Client: The site on this bacterial DUF1971 domain-containing protein is mostly loops, with hydrophobic side chains scattered among charged ones and glycines. How does a nanobody match such mixed chemistry?

The target is: MNYQNEALPQGAVKAGSTPSMTEETVVPGILKKHLAPKGKFGYLVVEEGALQFVWEDDADNVLDADPEHPILIFPERYHHVSITGKVRFRVEFYDVGGIDIADSLSNEGERPGEDFL

The starting nanobody is: QVQLVESGGGLVQAGGSLRLSCAASGFTVSTSFMAWYRQAPGKEREWVAAIFGRGGYIKYADSVKGRFTISRDNAKNTVYLQMNSLKPEDTAVYYCYVLLRRKYWGQGTQVTVSA

Backbone model:
Amino acid sequence: MNYQNEALPQGAVKAGSTPSMTEETVVPGILKKHLAPKGKFGYLVVEEGALQFVWEDDADNVLDADPEHPILIFPERYHHVSITGKVRFRVEFYDVGGIDIADSLSNEGERPGEDFL
Amino acid sequence: QVQLVESGGGLVQAGGSLRLSCAASGFTVSTSFMAWYRQAPGKEREWVAAIFGRGGYIKYADSVKGRFTISRDNAKNTVYLQMNSLKPEDTAVYYCYVLLRRKYWGQGTQVTVSA
């Protein structure tokens, strides 16, 4: 198992969340290359089962996630989720302290999480 | 007790370089979300560069991309901002920032770039 070793900063303020999703109800855009909402951390929480997470700029380092091992999703970093079996999970979104990091990125990327703010 | 102490500011001619340091105490730099911000006279504070968590993922504001480099030395618990090809519009007070249980700011260090 290859777990991420990151933690959500305690001072981060929750801005929104997807509903719980399964392998059958997952928002299709997160299974493809995409970004978190502008200026937000994502926090992927597995409720049951397991999934995999991939940074597009580190594709050989596939990360595992399960109920004890969430994923912290950095602002403005391309990624996708891979689902290989039964799973139930959600993505929470958190503000990074009033900065507009999005100024450094192209507007070409998909941001499916924006719908849940 | 969380403290951030910036140093390395000064007066430099356009095209010159400076290296800012942020000595941190009361927390561990290597696992934190840290950033540099700047504030020019009469303007709002704007972020410049950020370094994220244990993996050290880095992002820059467009205005400094390719000219500035954020880095950290975990052994010295210090974050740096290497500023190259400086322009008069880079003139500002530069602040070190960390997000822990709350937002913490350093005292700032003045950078002045003359024509």
């Amino acid at each position: 198992m290859n777990y991420q070793n990151e933690a959500l900063p305690q001072g981060a303020v929750k801005a929104g969340s997807t509903p719980s999703m399964t392998e059958e109800t997952v928002v299709p855009g997160i299974l493809k290359k995409h970004l978190a909402p502008k200026g937000k951390f994502g926090y992927l929480v597995v409720e049951e089962g397991a999934l995999q997470f991939v940074w597009e700029d580190d594709a050989d380092n596939v990360l595992d996630a399960d109920p004890e091992h969430p994923i912290l999703i950095f602002p403005e970093r391309y990624h996708h989720v891979s689902i290989t079996g039964k799973v139930r999970f959600r993505v929470e979104f958190y503000d990074v302290g009033g900065i507009d990091i999005a100024d450094s990125l192209s507007n070409e990327g998909e941001r499916p999480g924006e719908d849940f703010l | 007790q969380v403290q951030l102490v910036e140093s390395g500011g000064g007066l430099v001619q356009a095209g010159g370089s400076l290296r800012l340091s942020c000595a941190a105490s009361g927390f561990t730099v290597s696992t934190s979300f840290m950033a540099w911000y700047r504030q020019a006279p009469g303007k709002e504070r704007e972020w410049v560069a950020a370094i994220f968590g244990r993996g050290g993922y880095i992002k820059y504001a467009d205005s400094v991309k390719g000219r500035f480099t954020i880095s950290r030395d975990n052994a010295k618990n210090t974050v740096y901002l290497q500023m190259n090809s400086l322009k008069p519009e880079d003139t500002a007070v530069y602040y070190c920032y960390v997000l822990l249980r709350r937002k913490y700011w350093g005292q700032g260090t003045q950078v002045t770039v003359s024509a």

Consultant: Every structure and binding outcome here is computed rather than measured. Numbering is sequential along each chain, with no antibody scheme. Initially, the binder's CDR2 faces target N5, E6 and F74 to R77, while CDR1, CDR3 and framework residues meet the loop from target V96 to I101. Each mutant is compared with the best design so far, the reference.

Client: Binder F52, in CDR2, rests against target F74 and P75. Would F52→I help or hurt the interaction?

Consultant: Hurt, badly, in the prediction. No reliable pose emerges. Isoleucine branches close to the backbone and may be unable to fill the ring's space.

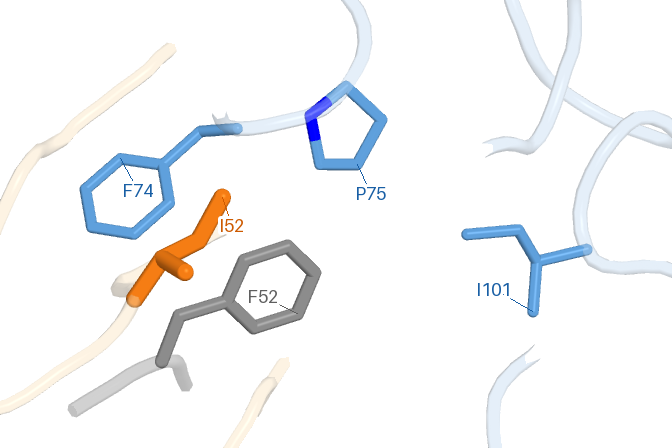
F52→I, with the old side chain gray, the new one orange, and target F74, P75 and I101 blue. Only one of the repeated predictions is pictured each time, with dashes for its possible hydrogen bonds; the discussion ignores those that don't recur across predictions.

Client: Suppose F52→K replaces that same ring. Would this be a poorer binder?

Consultant: Yes, a far poorer one is predicted, with no dependable placement. A charge is probably costly against these nonpolar residues.

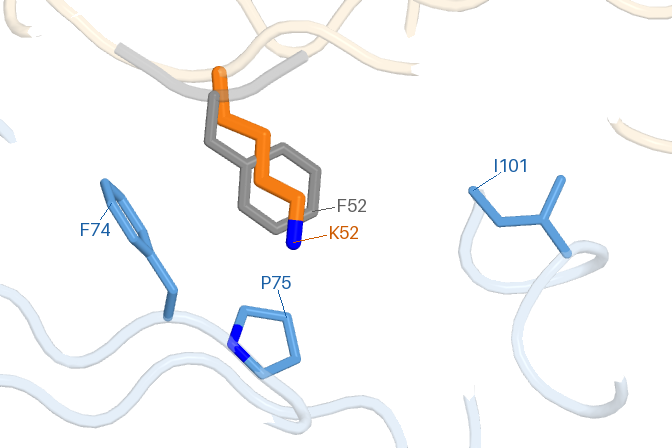
F52→K beside target F74, P75 and I101.

Client: The backbone of binder G55, in CDR2, hydrogen-bonds to target E6. Is G55→V predicted to improve on the reference?

Consultant: Yes, an improvement, and it is carried forward. Valine keeps the bond and also touches target F74, probably covering nonpolar surface that glycine cannot reach.

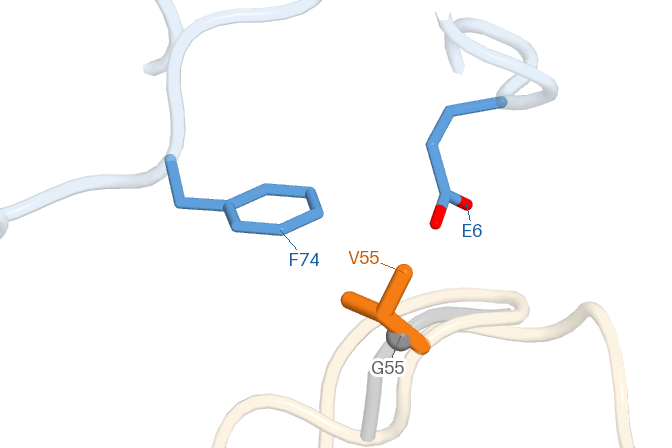
G55→V with target E6 and F74.

Client: With V55 in place, is F52→I, at the contact with target F74 and P75, going to bind worse?

Consultant: Yes, far worse by prediction, again without a credible pose. The nearby valine apparently cannot compensate.

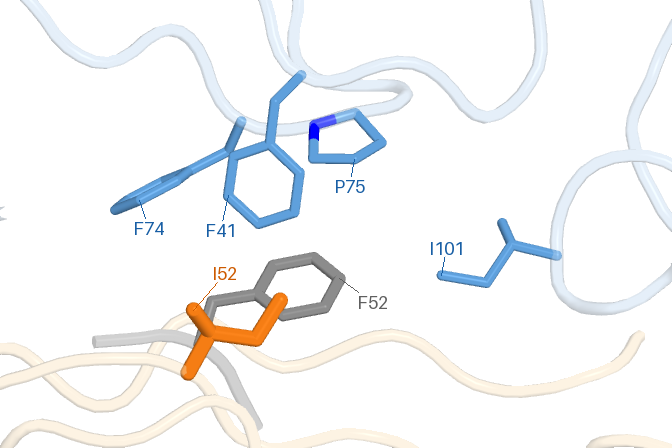
F52→I overlaid on the reference pose, with target F41, F74, P75 and I101.

Client: Binder R54, in CDR2, touches and hydrogen-bonds to target N5 and E6. Would R54→E strengthen the grip?

Consultant: No, the predicted grip weakens greatly, and the pose becomes uncertain. Repulsion between the new glutamate and target E6 may add to the cost of losing arginine.

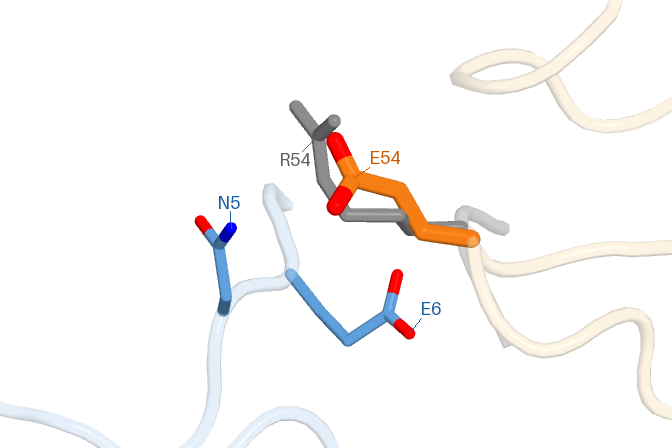
R54→E overlaid on the reference pose, with target N5 and E6.

Client: Binder Y57, also in CDR2, lies against target F74 and R77. Is binding enhanced by Y57→S?

Consultant: No, modelled binding is sharply diminished, with no trustworthy arrangement. Serine offers a hydroxyl but presumably lacks the reach and surface of the ring.

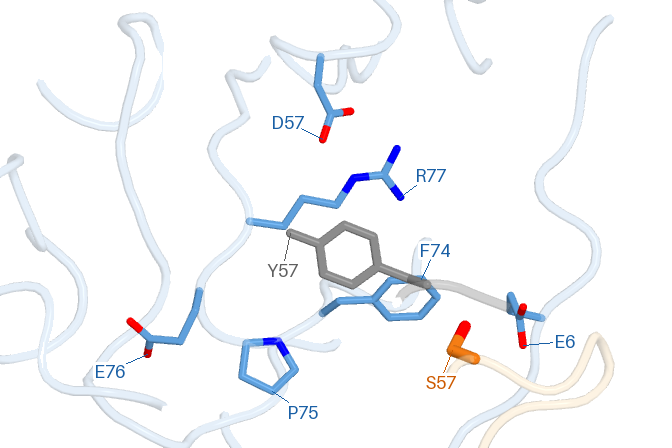
Y57→S with target E6, D57 and F74 to R77.

Client: Would Y57→G help or hurt at that same contact?

Consultant: It is predicted to hurt severely, and no clear pose forms. Glycine leaves no side chain for target F74 and R77, and may also loosen CDR2.

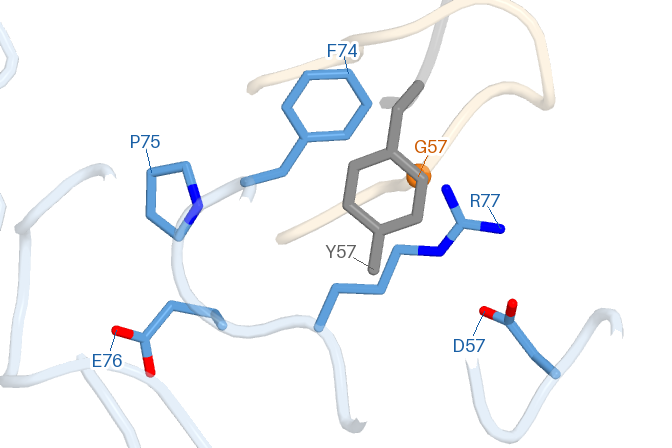
Y57→G with target D57 and F74 to R77.

Client: Suppose F52→M replaces the ring that meets target F74 and P75. Would the binder be poorer?

Consultant: No, a better one is predicted, and it becomes the reference. Methionine keeps both contacts and adds target F41. It is unbranched, unlike isoleucine, and uncharged, unlike lysine, which probably lets it mould to this hydrophobic patch.

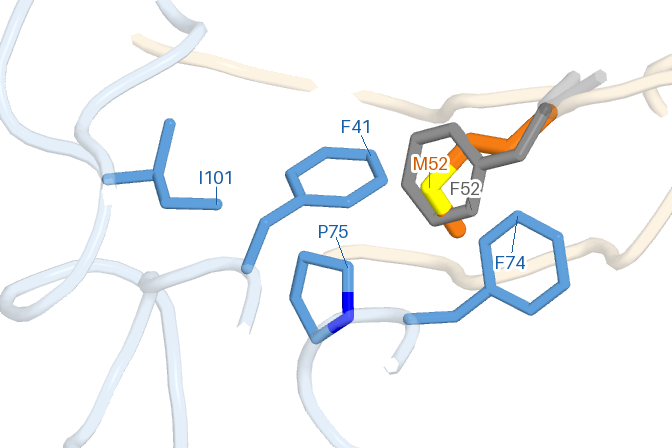
F52→M among target F41, F74, P75 and I101.

Client: Binder V55 touches target F74 and bonds to E6. With M52 present, is the reversal V55→G a predicted improvement?

Consultant: No, a large step backward. The backbone bond survives, and binder R101 picks up target Q10, but position 55 loses F74. That suggests the nonpolar contact still matters alongside methionine.

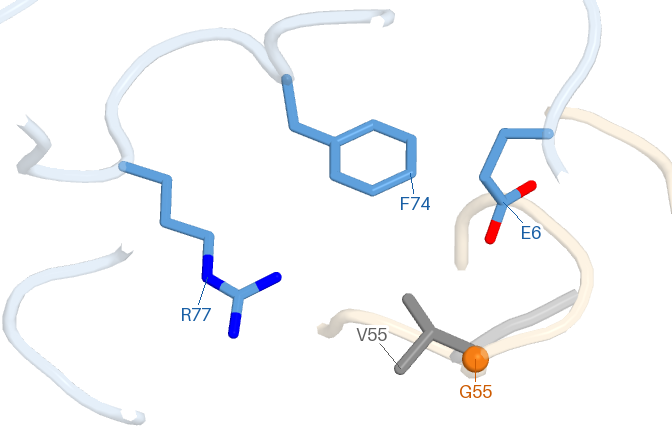
V55→G with target E6, F74 and R77.

Client: Binder Y57 now hydrogen-bonds to the backbone of target E76, besides touching F74 and R77. Is the Y57→Q mutant going to bind worse?

Consultant: Yes, much worse in the prediction, with its placement unresolved. Glutamine can form hydrogen bonds but probably cannot replace a broad aromatic face.

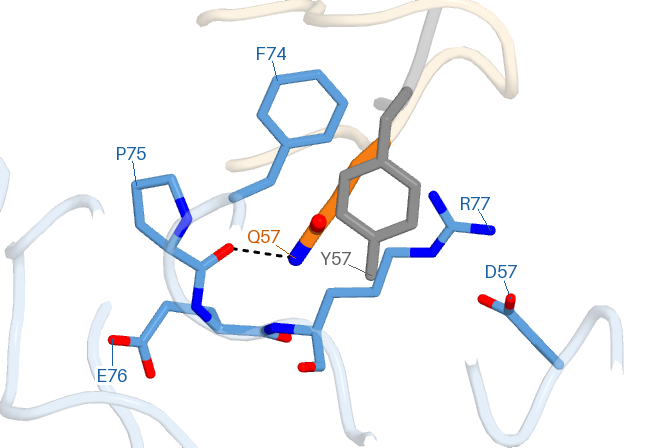
Y57→Q near target D57 and F74 to R77.

Client: Would Y57→S, replacing that same tyrosine, strengthen the grip now that M52 is present?

Consultant: No, it again greatly weakens the expected grip and leaves no reliable pose. Serine is likely too short for either the packing or the bond.

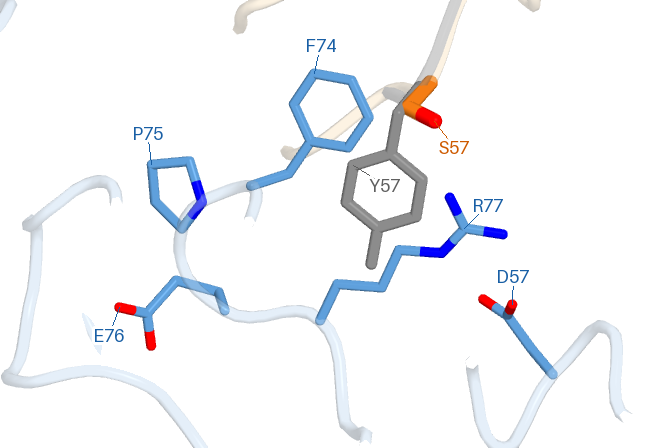
Y57→S overlaid on the reference pose, with target D57 and F74 to R77.

Client: Binder K59, in CDR2, leans on target E76. Is binding enhanced by K59→H?

Consultant: No, predicted binding is essentially unaltered, so the reference keeps lysine. Histidine also touches target E76, and binder R101 gains target Q10. A full positive charge seems unnecessary in this pose.

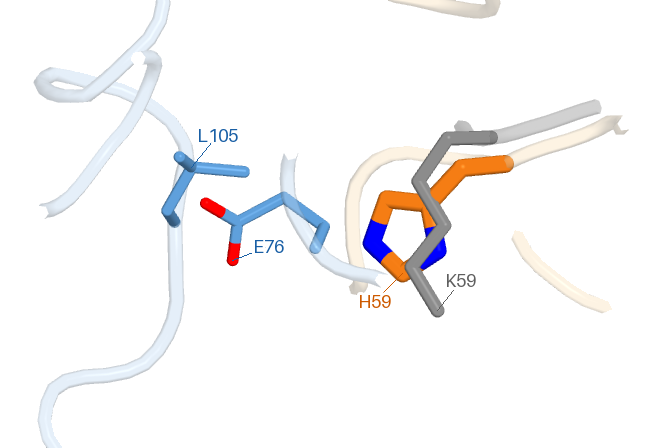
K59→H with target E76 and L105.

Client: Binder R54 bonds to the backbone of target N5 and, through its own backbone, to E6. Would R54→K help or hurt?

Consultant: Hurt, by a wide computed margin. Lysine retains both partners, but its bond to target N5 is no longer to the backbone. Since glutamate also fares poorly, arginine's particular bonding geometry may matter beyond its charge.

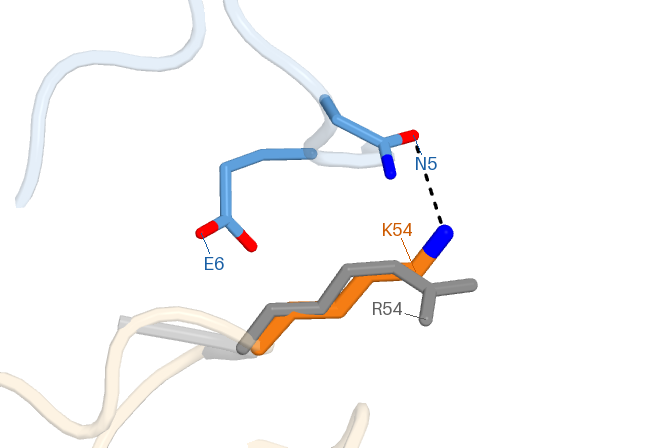
R54→K beside target N5 and E6.

Client: Suppose Y57→V replaces the tyrosine that meets target F74, E76 and R77. Would that make a poorer binder?

Consultant: Yes, a much poorer one by prediction, without a convincing pose. A small hydrophobic group appears no more able to replace the ring than a polar one.

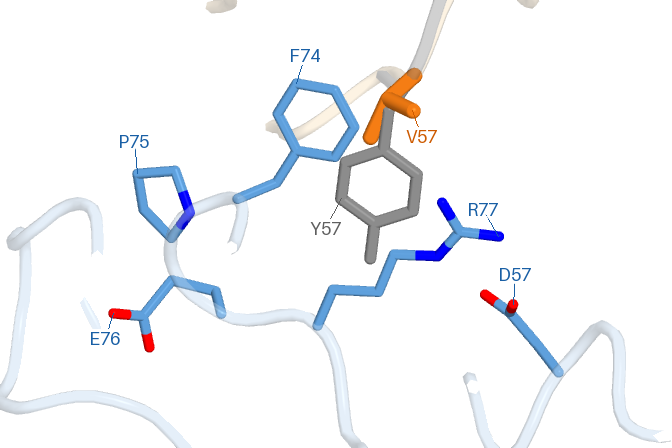
Y57→V overlaid on the reference pose, with target D57 and F74 to R77.

Client: Binder V55 contacts target E6 and F74. Is V55→I predicted to be an improvement?

Consultant: No, roughly equal, and valine stays. Isoleucine makes the same contacts, while binder R101 gains target Q10. Valine probably already covers the useful surface.

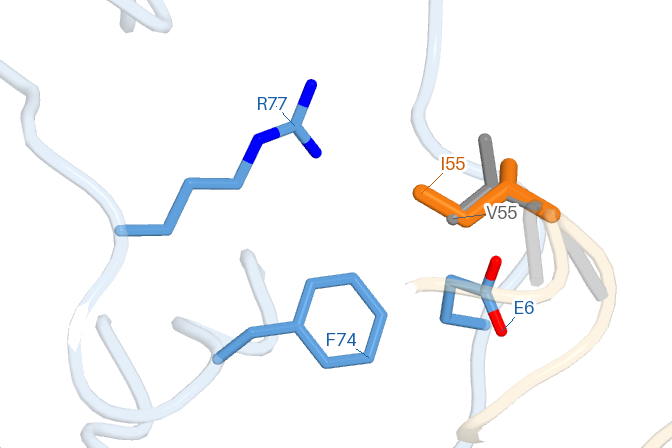
V55→I with target E6, F74 and R77.

Client: Binder L99, in CDR3, sits against target P9, G11, A12 and V96. Is the L99→P mutant going to bind worse?

Consultant: No, far better in the prediction, and it is the new reference. The pose shifts, and proline meets target V96 and G97. Binder T31 gains a backbone-to-backbone bond with target Q10, and binder F33 trades target V96 for I99 and I101. Framework R45 and W47 lose target I99 and S104, respectively. Proline may restrain CDR3 in a shape that seats the whole binder better.

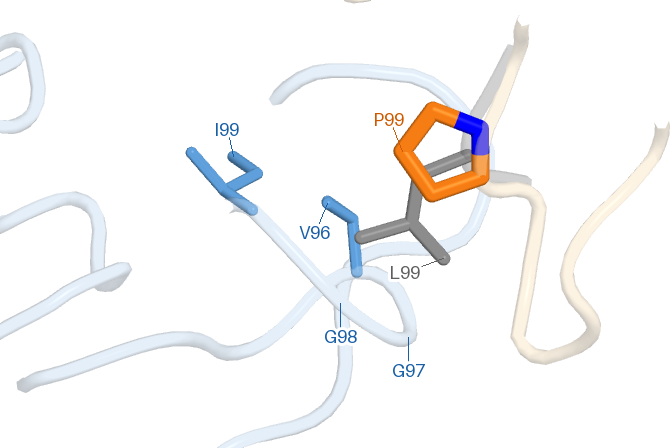
L99→P, with the old binder overlaid on the new pose, beside target V96 to I99.

Client: Its CDR3 neighbour L100 rests on target Q10. Would L100→K strengthen the grip?

Consultant: No, the modelled grip is far weaker. Lysine only grazes target Q10 and G11. Binder T31 loses its backbone bond to target Q10, R54 loses its bond to target N5, and F33 swaps target I101 for V96. Leucine's compact nonpolar shape may steady this arrangement.

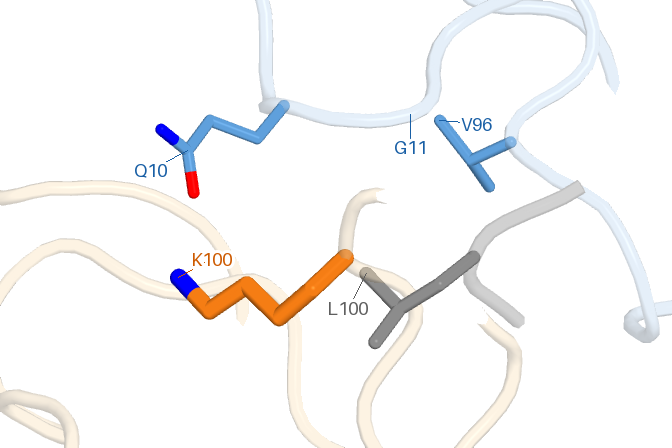
L100→K with target Q10, G11 and V96.

Client: Binder F27, in CDR1, just brushes target Q10. Is binding enhanced by F27→W?

Consultant: No, it is predicted to be greatly diminished. Tryptophan finds no lasting contact, and the pose moves, bringing binder W47 onto target S104 and L105. Those same T31 and R54 bonds disappear, as does F33's contact with target I101. The larger ring may distort CDR1.

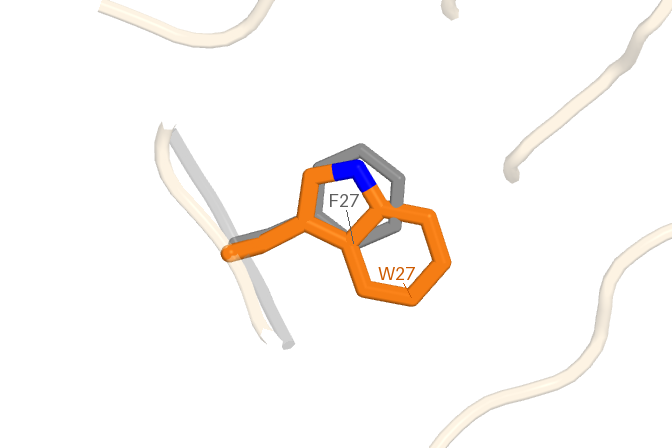
F27→W, with the old binder overlaid on the new pose and no target residue near enough to draw.

Client: Binder T28, also in CDR1, makes only slight contact with target Q10. Would T28→S help or hurt?

Consultant: Hurt, heavily, according to the prediction. Serine has no steady partner, and the pose shifts. Target I99 passes from binder F33 to Y37 and R45, while F33 gains target V96. Binder T31 loses its backbone bond to target Q10, and K59 its salt bridge to target D103. Threonine's own faint contact doesn't explain so large an effect, though it may support the loop's shape.

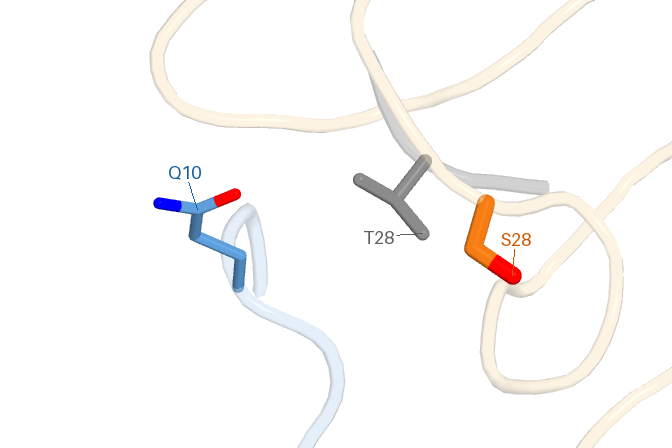
T28→S with target Q10.

Client: Which design comes out best overall?

Consultant: The one carrying G55→V, F52→M and L99→P. It is predicted to bind far better than the start, and its interface is modelled with confidence.

Its sequence is: QVQLVESGGGLVQAGGSLRLSCAASGFTVSTSFMAWYRQAPGKEREWVAAIMGRVGYIKYADSVKGRFTISRDNAKNTVYLQMNSLKPEDTAVYYCYVPLRRKYWGQGTQVTVSA

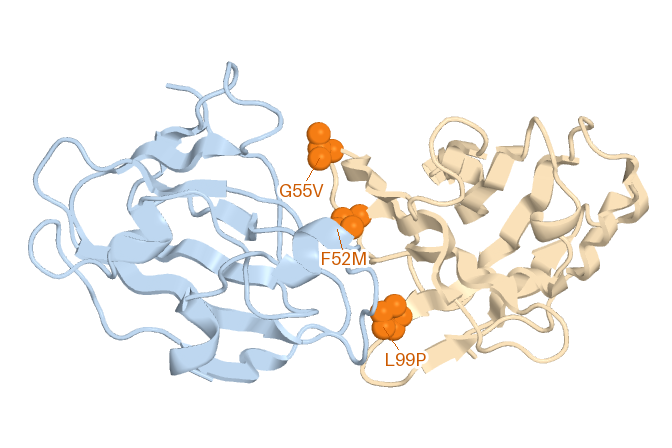
The final complex, with the target pale blue, the binder pale orange, and side chains that differ from the start as orange spheres.

Client: So what does this target want from a binder?

Consultant: The predictions favor nonpolar cover around target F74 and P75: flexible methionine at binder position 52, valine or isoleucine at 55, and tyrosine at 57, which also reaches target R77. Beside that patch, they favor arginine at binder 54 for target N5 and E6. Binder 59 accepts histidine in the earlier pose, but that change is untested once lysine pairs with target D103.

In CDR3, they favor proline at 99 against target V96 and G97, and leucine at 100 against target Q10. In that pose, binder T31 bonds to target Q10, F33 covers target F41, I99 and I101, and R101 pairs backbones with target V96.

They disfavor isoleucine or lysine at binder 52, glutamate or lysine at 54, glycine at 55, smaller nonaromatic residues at 57, and lysine at 100. They also favor keeping binder F27 and T28, where even a conservative change at the edge of the interface can move the whole pose.